Designing an antibody Fv against a Rhodococcus PadR regulator

A tryptophan on a helix, in the company of histidines, arginines and glutamates, is the most distinctive residue of this site. The target is a PadR family transcriptional regulator from Rhodococcus, and the binder is an antibody Fv with a heavy and a light variable domain. Every structure here is predicted, and every binding outcome is computed from those models rather than measured.

Target sequence: MREFQRGAVRVHILHHAAQRGIHGAWMTRELSEHGYDISPGTLYPALHRLEAEGLLTSQQQVVEGRARRVYHVTDAGKRALDEDRKALAELAREVLGIHTPEHV

Starting design: VH: EVQLVESGGGLIQPGGSLRLSCAASGLTISRYGISWVRQAPGKGLEWVSVLWRDGDTNYAGSVKGRFTISRDNSKNTLYLQMNSLRAEDTAVYYCARYYSMGALDVWGQGTTVTVSS VL: DIQMTQSPSSLSASVGDRVTITCRASQSIISIVNWYQQKPGKAPKLLIYATSNLQSGVPSRFSGSGSGTDFTLTISSLQPEDFATYYCQQNDYDDLFTFGPGTKVDIK

Folding the sequences together gives this model.
């Protein structure tokens, strides 16, 4: 259960970071809206690990009057996301019986 | 079928109060962020308030201090308490479900509030 | 606070025409928009989220693009049912939502 949740959180992080710059507070809101109860103290180390793996990069920015660490996906992160999406589609097809052509 | 249905609109004098309801079916309202969005006659869309899944709220500056968003999970219903109403609050009020990336994917059909002396 | 503009405010086009609507945000830090269609007397309907992702059930003639402050919605071949007003929208980092003023599309 926890291991599956970690995989899902990784996919969420990469998916959102591929669309826009993300920061911890915003990502916490998004994960909560999808039912992932993850604290900032758990989320921030996950972001750091993905950066250390070369899947994200970050820089300090002033966002709406506050200093925030903003993460962006790297080319390696995009490739990892593509691989994760393929694995997710196959799992959904096999376990849930769902067909998702072109939408994974 | 996922539906949101607004009610409680009507005609009210300036300074009055109304409570709008947004009843959900086909979804559990406590599992989603839900917004109120309004549209004045002949005008565009204006966001009013959001109640997040975790209970946090945000309000547009034009309504902060006058409007209160809430929910009753046992009735699967979201509310907007509107106090100190003004003519500029005249609008159709929609509730809409937060999806992702700032997007609102399921909308009700709206309830009309008219604030007029 | 984010401000959004749209261009044009209205247009008329024939069935089969390519239609492009633009949206500009006052800040580049969000760098995505969502697009909605609203027909007269009806609630808005989500068309595109996060700039380019087509919502389920939306025809493929709709597409979105852009980044930073400038975004476009394109209808590749206008159909009679596309008569509507189109809104862009952003959600900022303080969880405030802002809509553009809308673009009305009339079909001849």
């Amino acid at each position: 259960m926890r291991e599956f949740q970690r995989g899902a959180v990784r996919v969420h992080i990469l998916h959102h970071a591929a669309q826009r710059g993300i920061h911890g507070a915003w990502m916490t809101r998004e994960l909560s809206e999808h039912g992932y109860d993850i604290s900032p103290g758990t989320l921030y180390p996950a972001l750091h690990r993905l950066e250390a793996e070369g899947l994200l990069t970050s820089q300090q920015q002033v966002v709406e009057g506050r200093a925030r660490r903003v993460y962006h996906v790297t080319d390696a992160g995009k490739r990892a996301l593509d691989e994760d999406r393929k694995a997710l589609a196959e799992l959904a097809r096999e376990v849930l019986g769902i067909h998702t052509p072109e939408h994974v | 079928e996922v539906q949101l249905v607004e009610s409680g609109g009507g005609l009210i004098q300036p300074g009055g109060s109304l409570r709008l309801s947004c009843a959900a079916s086909g979804l559990t309202i406590s599992r989603y962020g839900i917004s109120w969005v309004r549209q004045a006659p002949g005008k565009g869309l204006e966001w009013v308030s959001v109640l997040w899944r975790d209970g946090d709220t945000n309000y547009a500056g034009s309504v902060k201090g006058r409007f209160t968003i809430s929910r009753d999970n046992s009735k699967n219903t979201l509310y907007l308490q509107m106090n100190s109403l003004r003519a500029e609050d005249t609008a159709v009020y929609y509730c809409a479900r937060y999806y992702s990336m700032g997007a609102l994917d399921v909308w009700g059909q709206g309830t009309t509030v008219t604030v007029s002396s | 606070d984010i401000q959004m503009t749209q261009s044009p405010s209205s247009l008329s086009a024939s069935v089969g025409d390519r239609v492009t609507i633009t949206c500009r945000a006052s800040q580049s830090i969000i760098s995505i928009v969502n697009w909605y269609q609203q027909k007269p007397g009806k609630a808005p309907k989500l068309l595109i989220y996060a700039t380019s992702n087509l919502q389920s059930g939306v025809p493929s003639r709709f597409s979105g693009s852009g980044s930073g402050t400038d975004f476009t919605l394109t209808i590749s071949s206008l159909q009679p049912e596309d008569f509507a007003t189109y809104y862009c929208q952003q959600n900022d980092y303080d969880d405030l939502f802002t809509f553009g003023p809308g673009t009305k599309v009339d079909i001849k």

Numbering runs sequentially along each chain, without an antibody numbering scheme. In the starting model the tryptophan, target W26, lies against light Y93 of CDR-L3. The heavy loops gather around target R29, E30 and E33 further along the helix, while CDR-L1 reaches target R20 and V63. Each variant is made from and compared with the current lead, which at first is the starting design.

Variant 1. Light Y93→K makes predicted binding weaker. The tyrosine rests against target H23, W26 and V63 and hydrogen-bonds to the backbone of target G21. With lysine, the model finds no reliable binding arrangement. A flexible, charged chain is probably a poor substitute for a broad ring on this patch, and the swap is dropped.

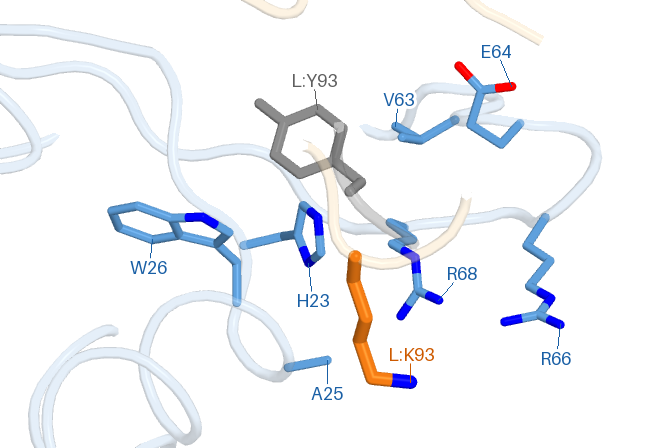
Light Y93→K is shown near target H23, W26 and V63, with the old side chain in gray, the new one in orange and the target's residues in blue. Only one of the repeated predictions is pictured each time, with dashes for its possible hydrogen bonds; a bond that most other predictions lack is treated as absent in the text.

Variant 2. Heavy Y98→E with light A50→H gives a poorer predicted binder. Heavy Y98, in CDR-H3, hydrogen-bonds to target E30 and lies against both E30 and E33, whereas light A50, in CDR-L2, only grazes target Q19. The variant cannot be placed with confidence. A glutamate facing those target glutamates could be repelled, but the histidine may share the blame. Neither swap is kept.

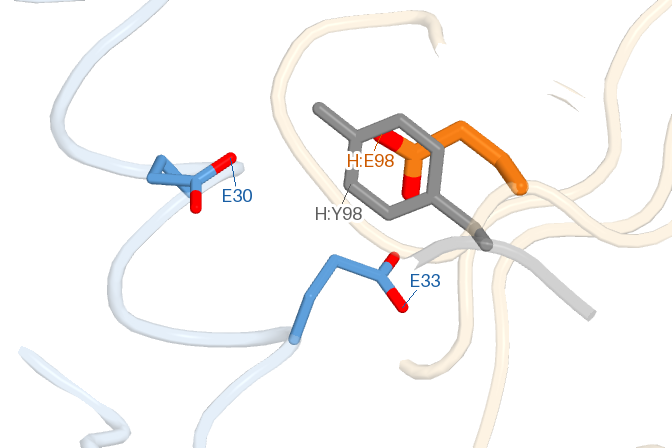
Heavy Y98→E is shown beside target E30 and E33.

Variant 3. Pairing heavy D54→W with light Y93→R weakens predicted binding. The first swap removes a CDR-H2 carboxylate that forms a salt bridge with target R29, and the second removes the ring next to target H23 and W26. No dependable complex emerges, and the effects cannot be separated, so the current lead stands.

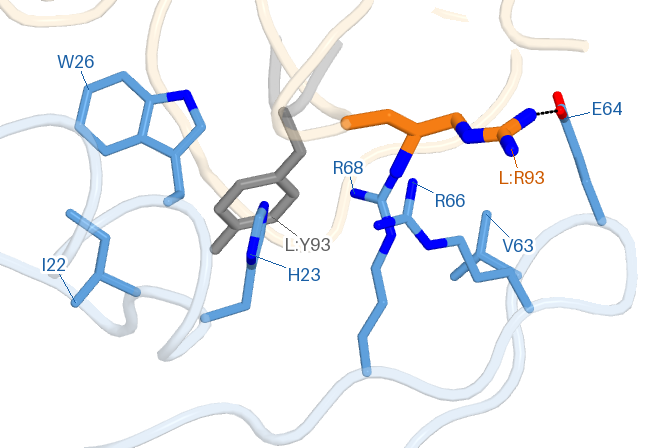
Light Y93→R is shown with target H23, W26, V63 and R68.

Variant 4. With heavy G102→N, light D92→K and light Y93→F together, predicted binding is weaker. Heavy G102, in CDR-H3, has no consistent contact with the target. Light D92 sits close to the like charge of target E64, so lysine looks reasonable on paper, while phenylalanine at light 93 keeps the ring but lacks the hydroxyl. The modelled docking is too uncertain to show which change does the harm, and all are discarded.

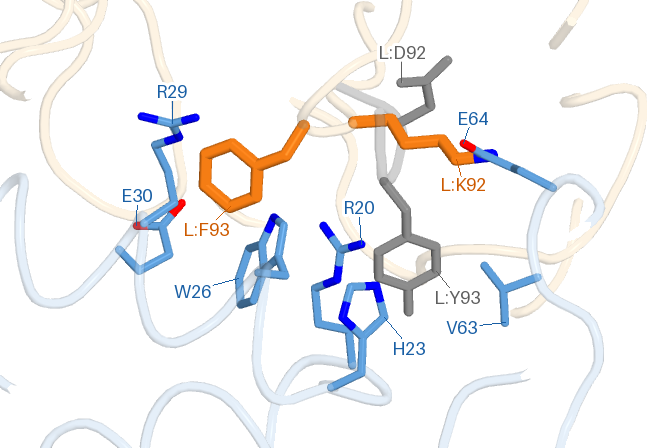
Light Y93→F and D92→K are overlaid on the earlier design's pose, near target H23, W26, V63 and E64.

Variant 5. Light I32→D leaves predicted binding about the same. This CDR-L1 position touches target R20 before and after, and the aspartate adds a salt bridge to it. Elsewhere, heavy M101 gains contact with target W26, and light I30 with target H23 and V70. However, heavy Y98 loses its packing against target E30, light I29 leaves target V63, and light Y93 loses its hydrogen bond to target G21. The gains and losses may simply cancel, and the swap is not carried forward.

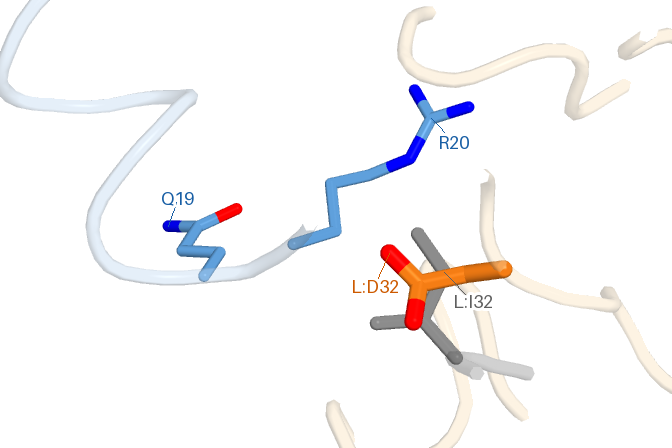
Light I32→D is shown next to target Q19 and R20.

Variant 6. Heavy W52→N yields a poorer predicted binder. In the current lead, this CDR-H2 tryptophan lies against target R29 and E33, a helical turn apart. Long charged side chains have hydrocarbon stems that an indole can cover, and asparagine is probably too small and polar to do the same. The variant has no convincing fit to the target, so the tryptophan stays.

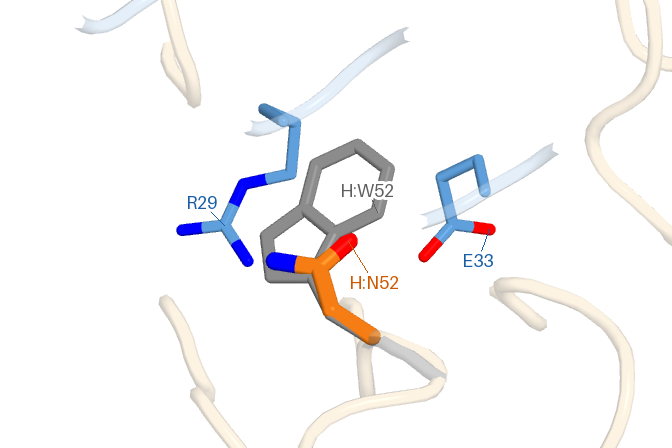
Heavy W52→N is overlaid on the earlier design's pose, beside target R29 and E33.

Variant 7. After heavy G33→L, predicted binding is weaker. The glycine, in CDR-H1, hydrogen-bonds to target E33 through its backbone, whereas the leucine variant cannot be positioned reliably. A backbone bond requires a close approach, which an added side chain may obstruct. The glycine is retained.

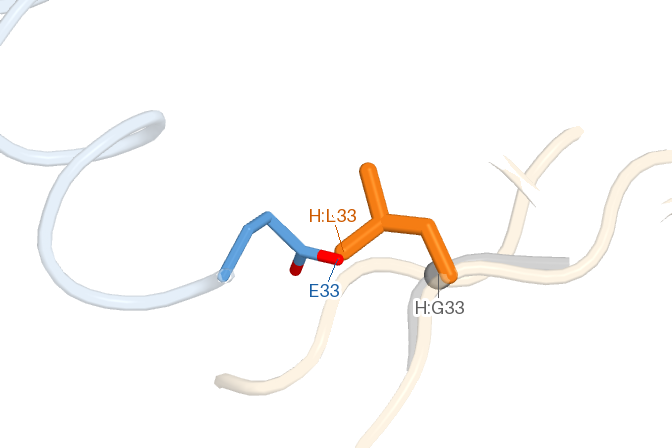
Heavy G33→L is superimposed on the earlier design's pose, with target E33.

Variant 8. Heavy R53→K is a poorer predicted binder than the current lead. The CDR-H2 arginine leans on target E33 and also bonds to it through the backbone. Lysine preserves the charge yet gives no trustworthy complex, which suggests that the shape or hydrogen-bonding reach of arginine matters as well. The swap is set aside.

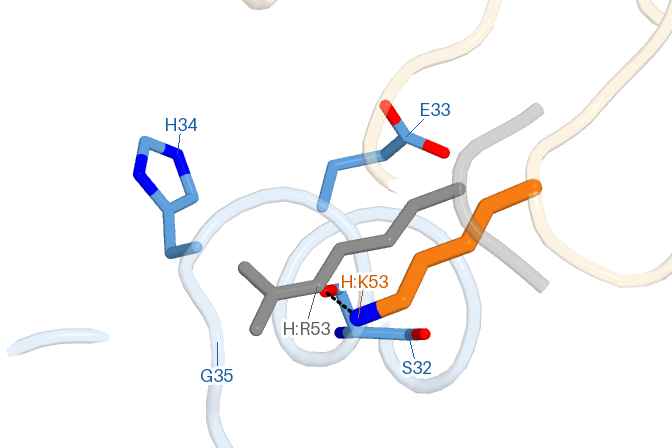
Heavy R53→K is shown with target S32, E33, H34 and G35.

Variant 9. Heavy S100→D makes predicted binding stronger. The CDR-H3 serine only brushes target H16, E30 and H34, but the aspartate hydrogen-bonds to both histidines. Those bonds appear to outweigh the cost of placing a negative charge near target E30. Meanwhile, light Y93 picks up contact with target R68, and light D92 stops packing against target E64. This variant becomes the current lead.

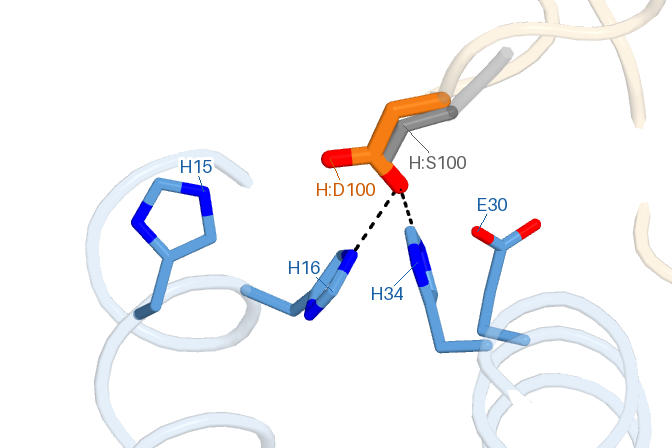
Heavy S100→D is shown among target H15, H16, E30 and H34.

Variant 10. Light S31→T gives a better predicted binder. The CDR-L1 serine sits against target R20, while the threonine merely skims target R20 and G21, and light Y93 loses its contact with target R68. These contacts do not explain the improvement. The threonine is carried forward.

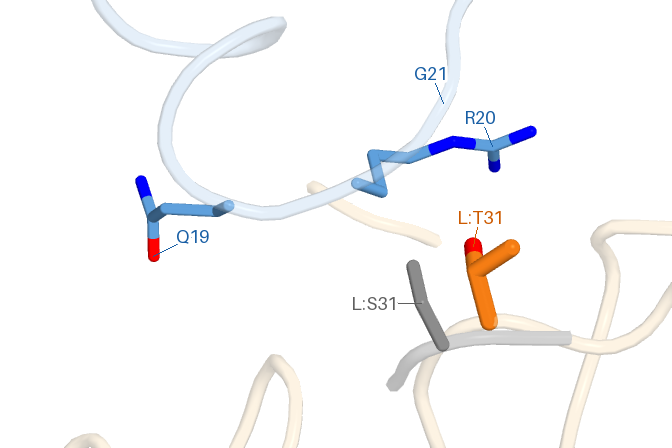
Light S31→T is shown near target Q19, R20 and G21.

Variant 11. Combining light Y93→F with light D95→F strengthens predicted binding. In the current lead, both CDR-L3 residues do less than they did at the start: Y93 has only a glancing contact with target V63, and D95 has no stable partner. Light F93 now nestles against target G21, I22, H23, R68 and V70, and light F95 covers target W26 and R29. Light I29 also gains contact with target Q61. Broader aromatic packing is a plausible cause, though neither swap can be credited alone. Both are kept, including the same Y93→F that was discarded with different partners in variant 4.

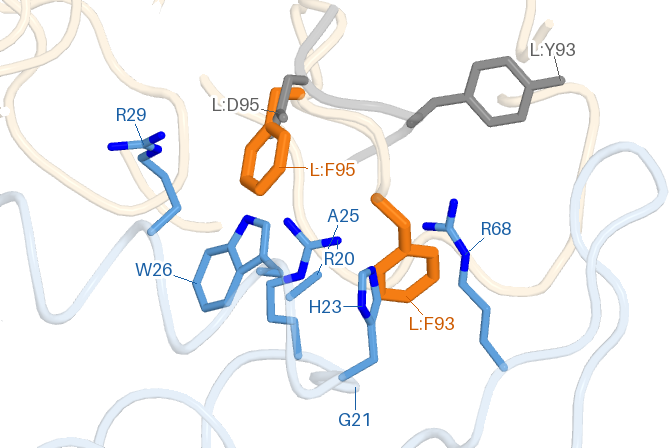
Light Y93→F and D95→F are shown with target G21, H23, W26, R29 and R68.

Variant 12. Heavy D54→K, heavy M101→G and light I32→S together produce a better predicted binder. The charge reversal at heavy 54 trades a salt bridge with target R29 for one with target D37. Heavy 101, in CDR-H3, gives up packing against target H16, Q19, R20 and W26 and forms a backbone hydrogen bond to target E30. Light S32 stays against target R20 and adds a hydrogen bond to it. Nearby, light I30, T31 and A50 gain contacts with target V70, W26 and Q19 respectively, while light I29 leaves target Q61 and V63, and light N53 loses its bond to target Q19. The new polar contacts may more than repay the lost packing, but no single swap is isolated. All three enter the current lead.

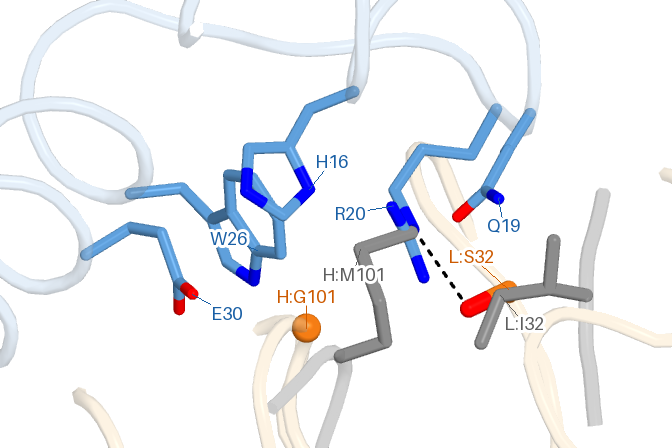
Heavy M101→G and light I32→S are shown with target H16, Q19, R20, W26 and E30.

Variant 13. With heavy G33→S, predicted binding is weaker. The serine hydrogen-bonds to target E33 in place of the glycine's backbone bond. However, heavy R53 loses its own backbone bond to that glutamate, and heavy D100 loses its bond to target H34. Even a small side chain seems to disturb how the neighbouring loops sit, so the glycine remains.

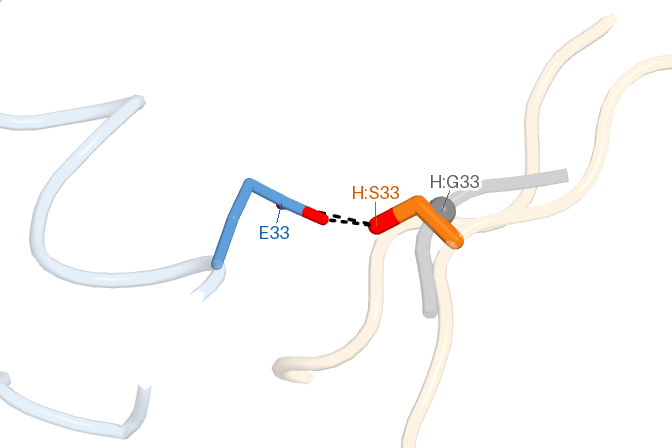
Heavy G33→S is shown beside target E33.

Variant 14. Heavy G33→L, now made on the current lead, leaves predicted binding far weaker. Where glycine offers its backbone to target E33, leucine again gives no credible docking and is dropped. Taken with variants 7 and 13, this suggests that the position lacks room for a side chain or needs a backbone shape that glycine adopts most easily.

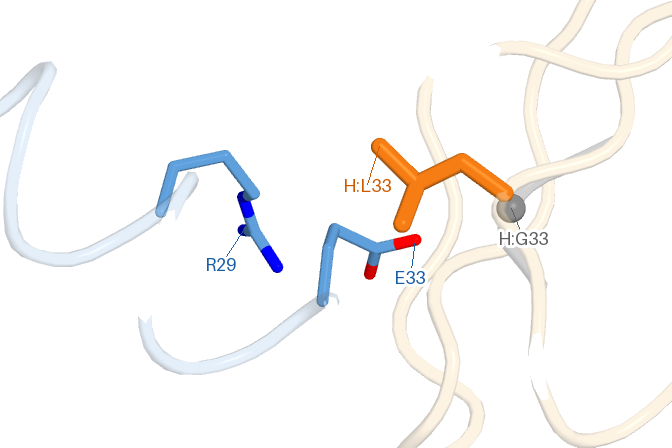
Heavy G33→L is overlaid on the earlier design's pose, near target R29 and E33.

Variant 15. Heavy R53→N plus light N91→F makes a far poorer predicted binder. The asparagine still touches target E33 and bonds to it through its own backbone, but it exchanges the arginine's bond to the backbone of E33 for bonds to target S32. In CDR-L3, light F91 presses on target W26, which N91 scarcely reaches, and light F93 gains contact with target I22, H23 and W26. Against this, heavy D100 loses its bond to target H34, light Q27 its bond to target E64, and light T31 its packing against target R20. The losses may matter more than the added packing, although the blame cannot be assigned to either swap. Neither is kept.

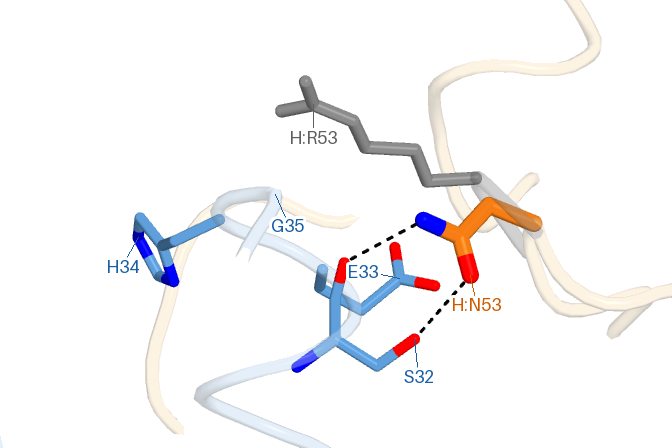
Heavy R53→N is shown with target S32, E33, H34 and G35.

The best design overall is variant 12, a far better predicted binder than the start, with a confidently modelled interface. It carries heavy D54→K, S100→D and M101→G, along with light S31→T, I32→S, Y93→F and D95→F.

Final design: VH: EVQLVESGGGLIQPGGSLRLSCAASGLTISRYGISWVRQAPGKGLEWVSVLWRKGDTNYAGSVKGRFTISRDNSKNTLYLQMNSLRAEDTAVYYCARYYDGGALDVWGQGTTVTVSS VL: DIQMTQSPSSLSASVGDRVTITCRASQSIITSVNWYQQKPGKAPKLLIYATSNLQSGVPSRFSGSGSGTDFTLTISSLQPEDFATYYCQQNDFDFLFTFGPGTKVDIK

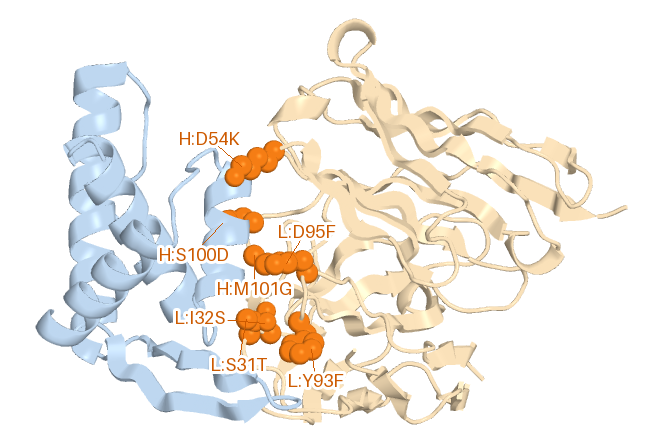
The whole final complex is shown with the target in pale blue, the binder in pale orange and the side chains that differ from the start as orange spheres.

On the heavy chain, the predictions favor a close grip around target E33, with glycine at 33, tryptophan at 52 and arginine at 53. They also favor aspartate at heavy 100 to hydrogen-bond with target H16 and H34. Heavy Y98 and the backbone of heavy G101 bond to target E30, while heavy K54 and D56 offer opposite charges to target D37 and R29, though none of these four is tested alone.

On the light chain, the predictions favor phenylalanines at 93 and 95 as a pair, covering target A25, W26, R29, V63 and R68, and small hydroxyl-bearing residues at 31 and 32 beside target R20. The swaps to avoid are those that add a side chain at heavy 33, shrink heavy W52, replace heavy R53 or put a positive charge at light 93. An added salt bridge or extra packing does not by itself ensure stronger predicted binding, so weigh each new contact against those lost elsewhere.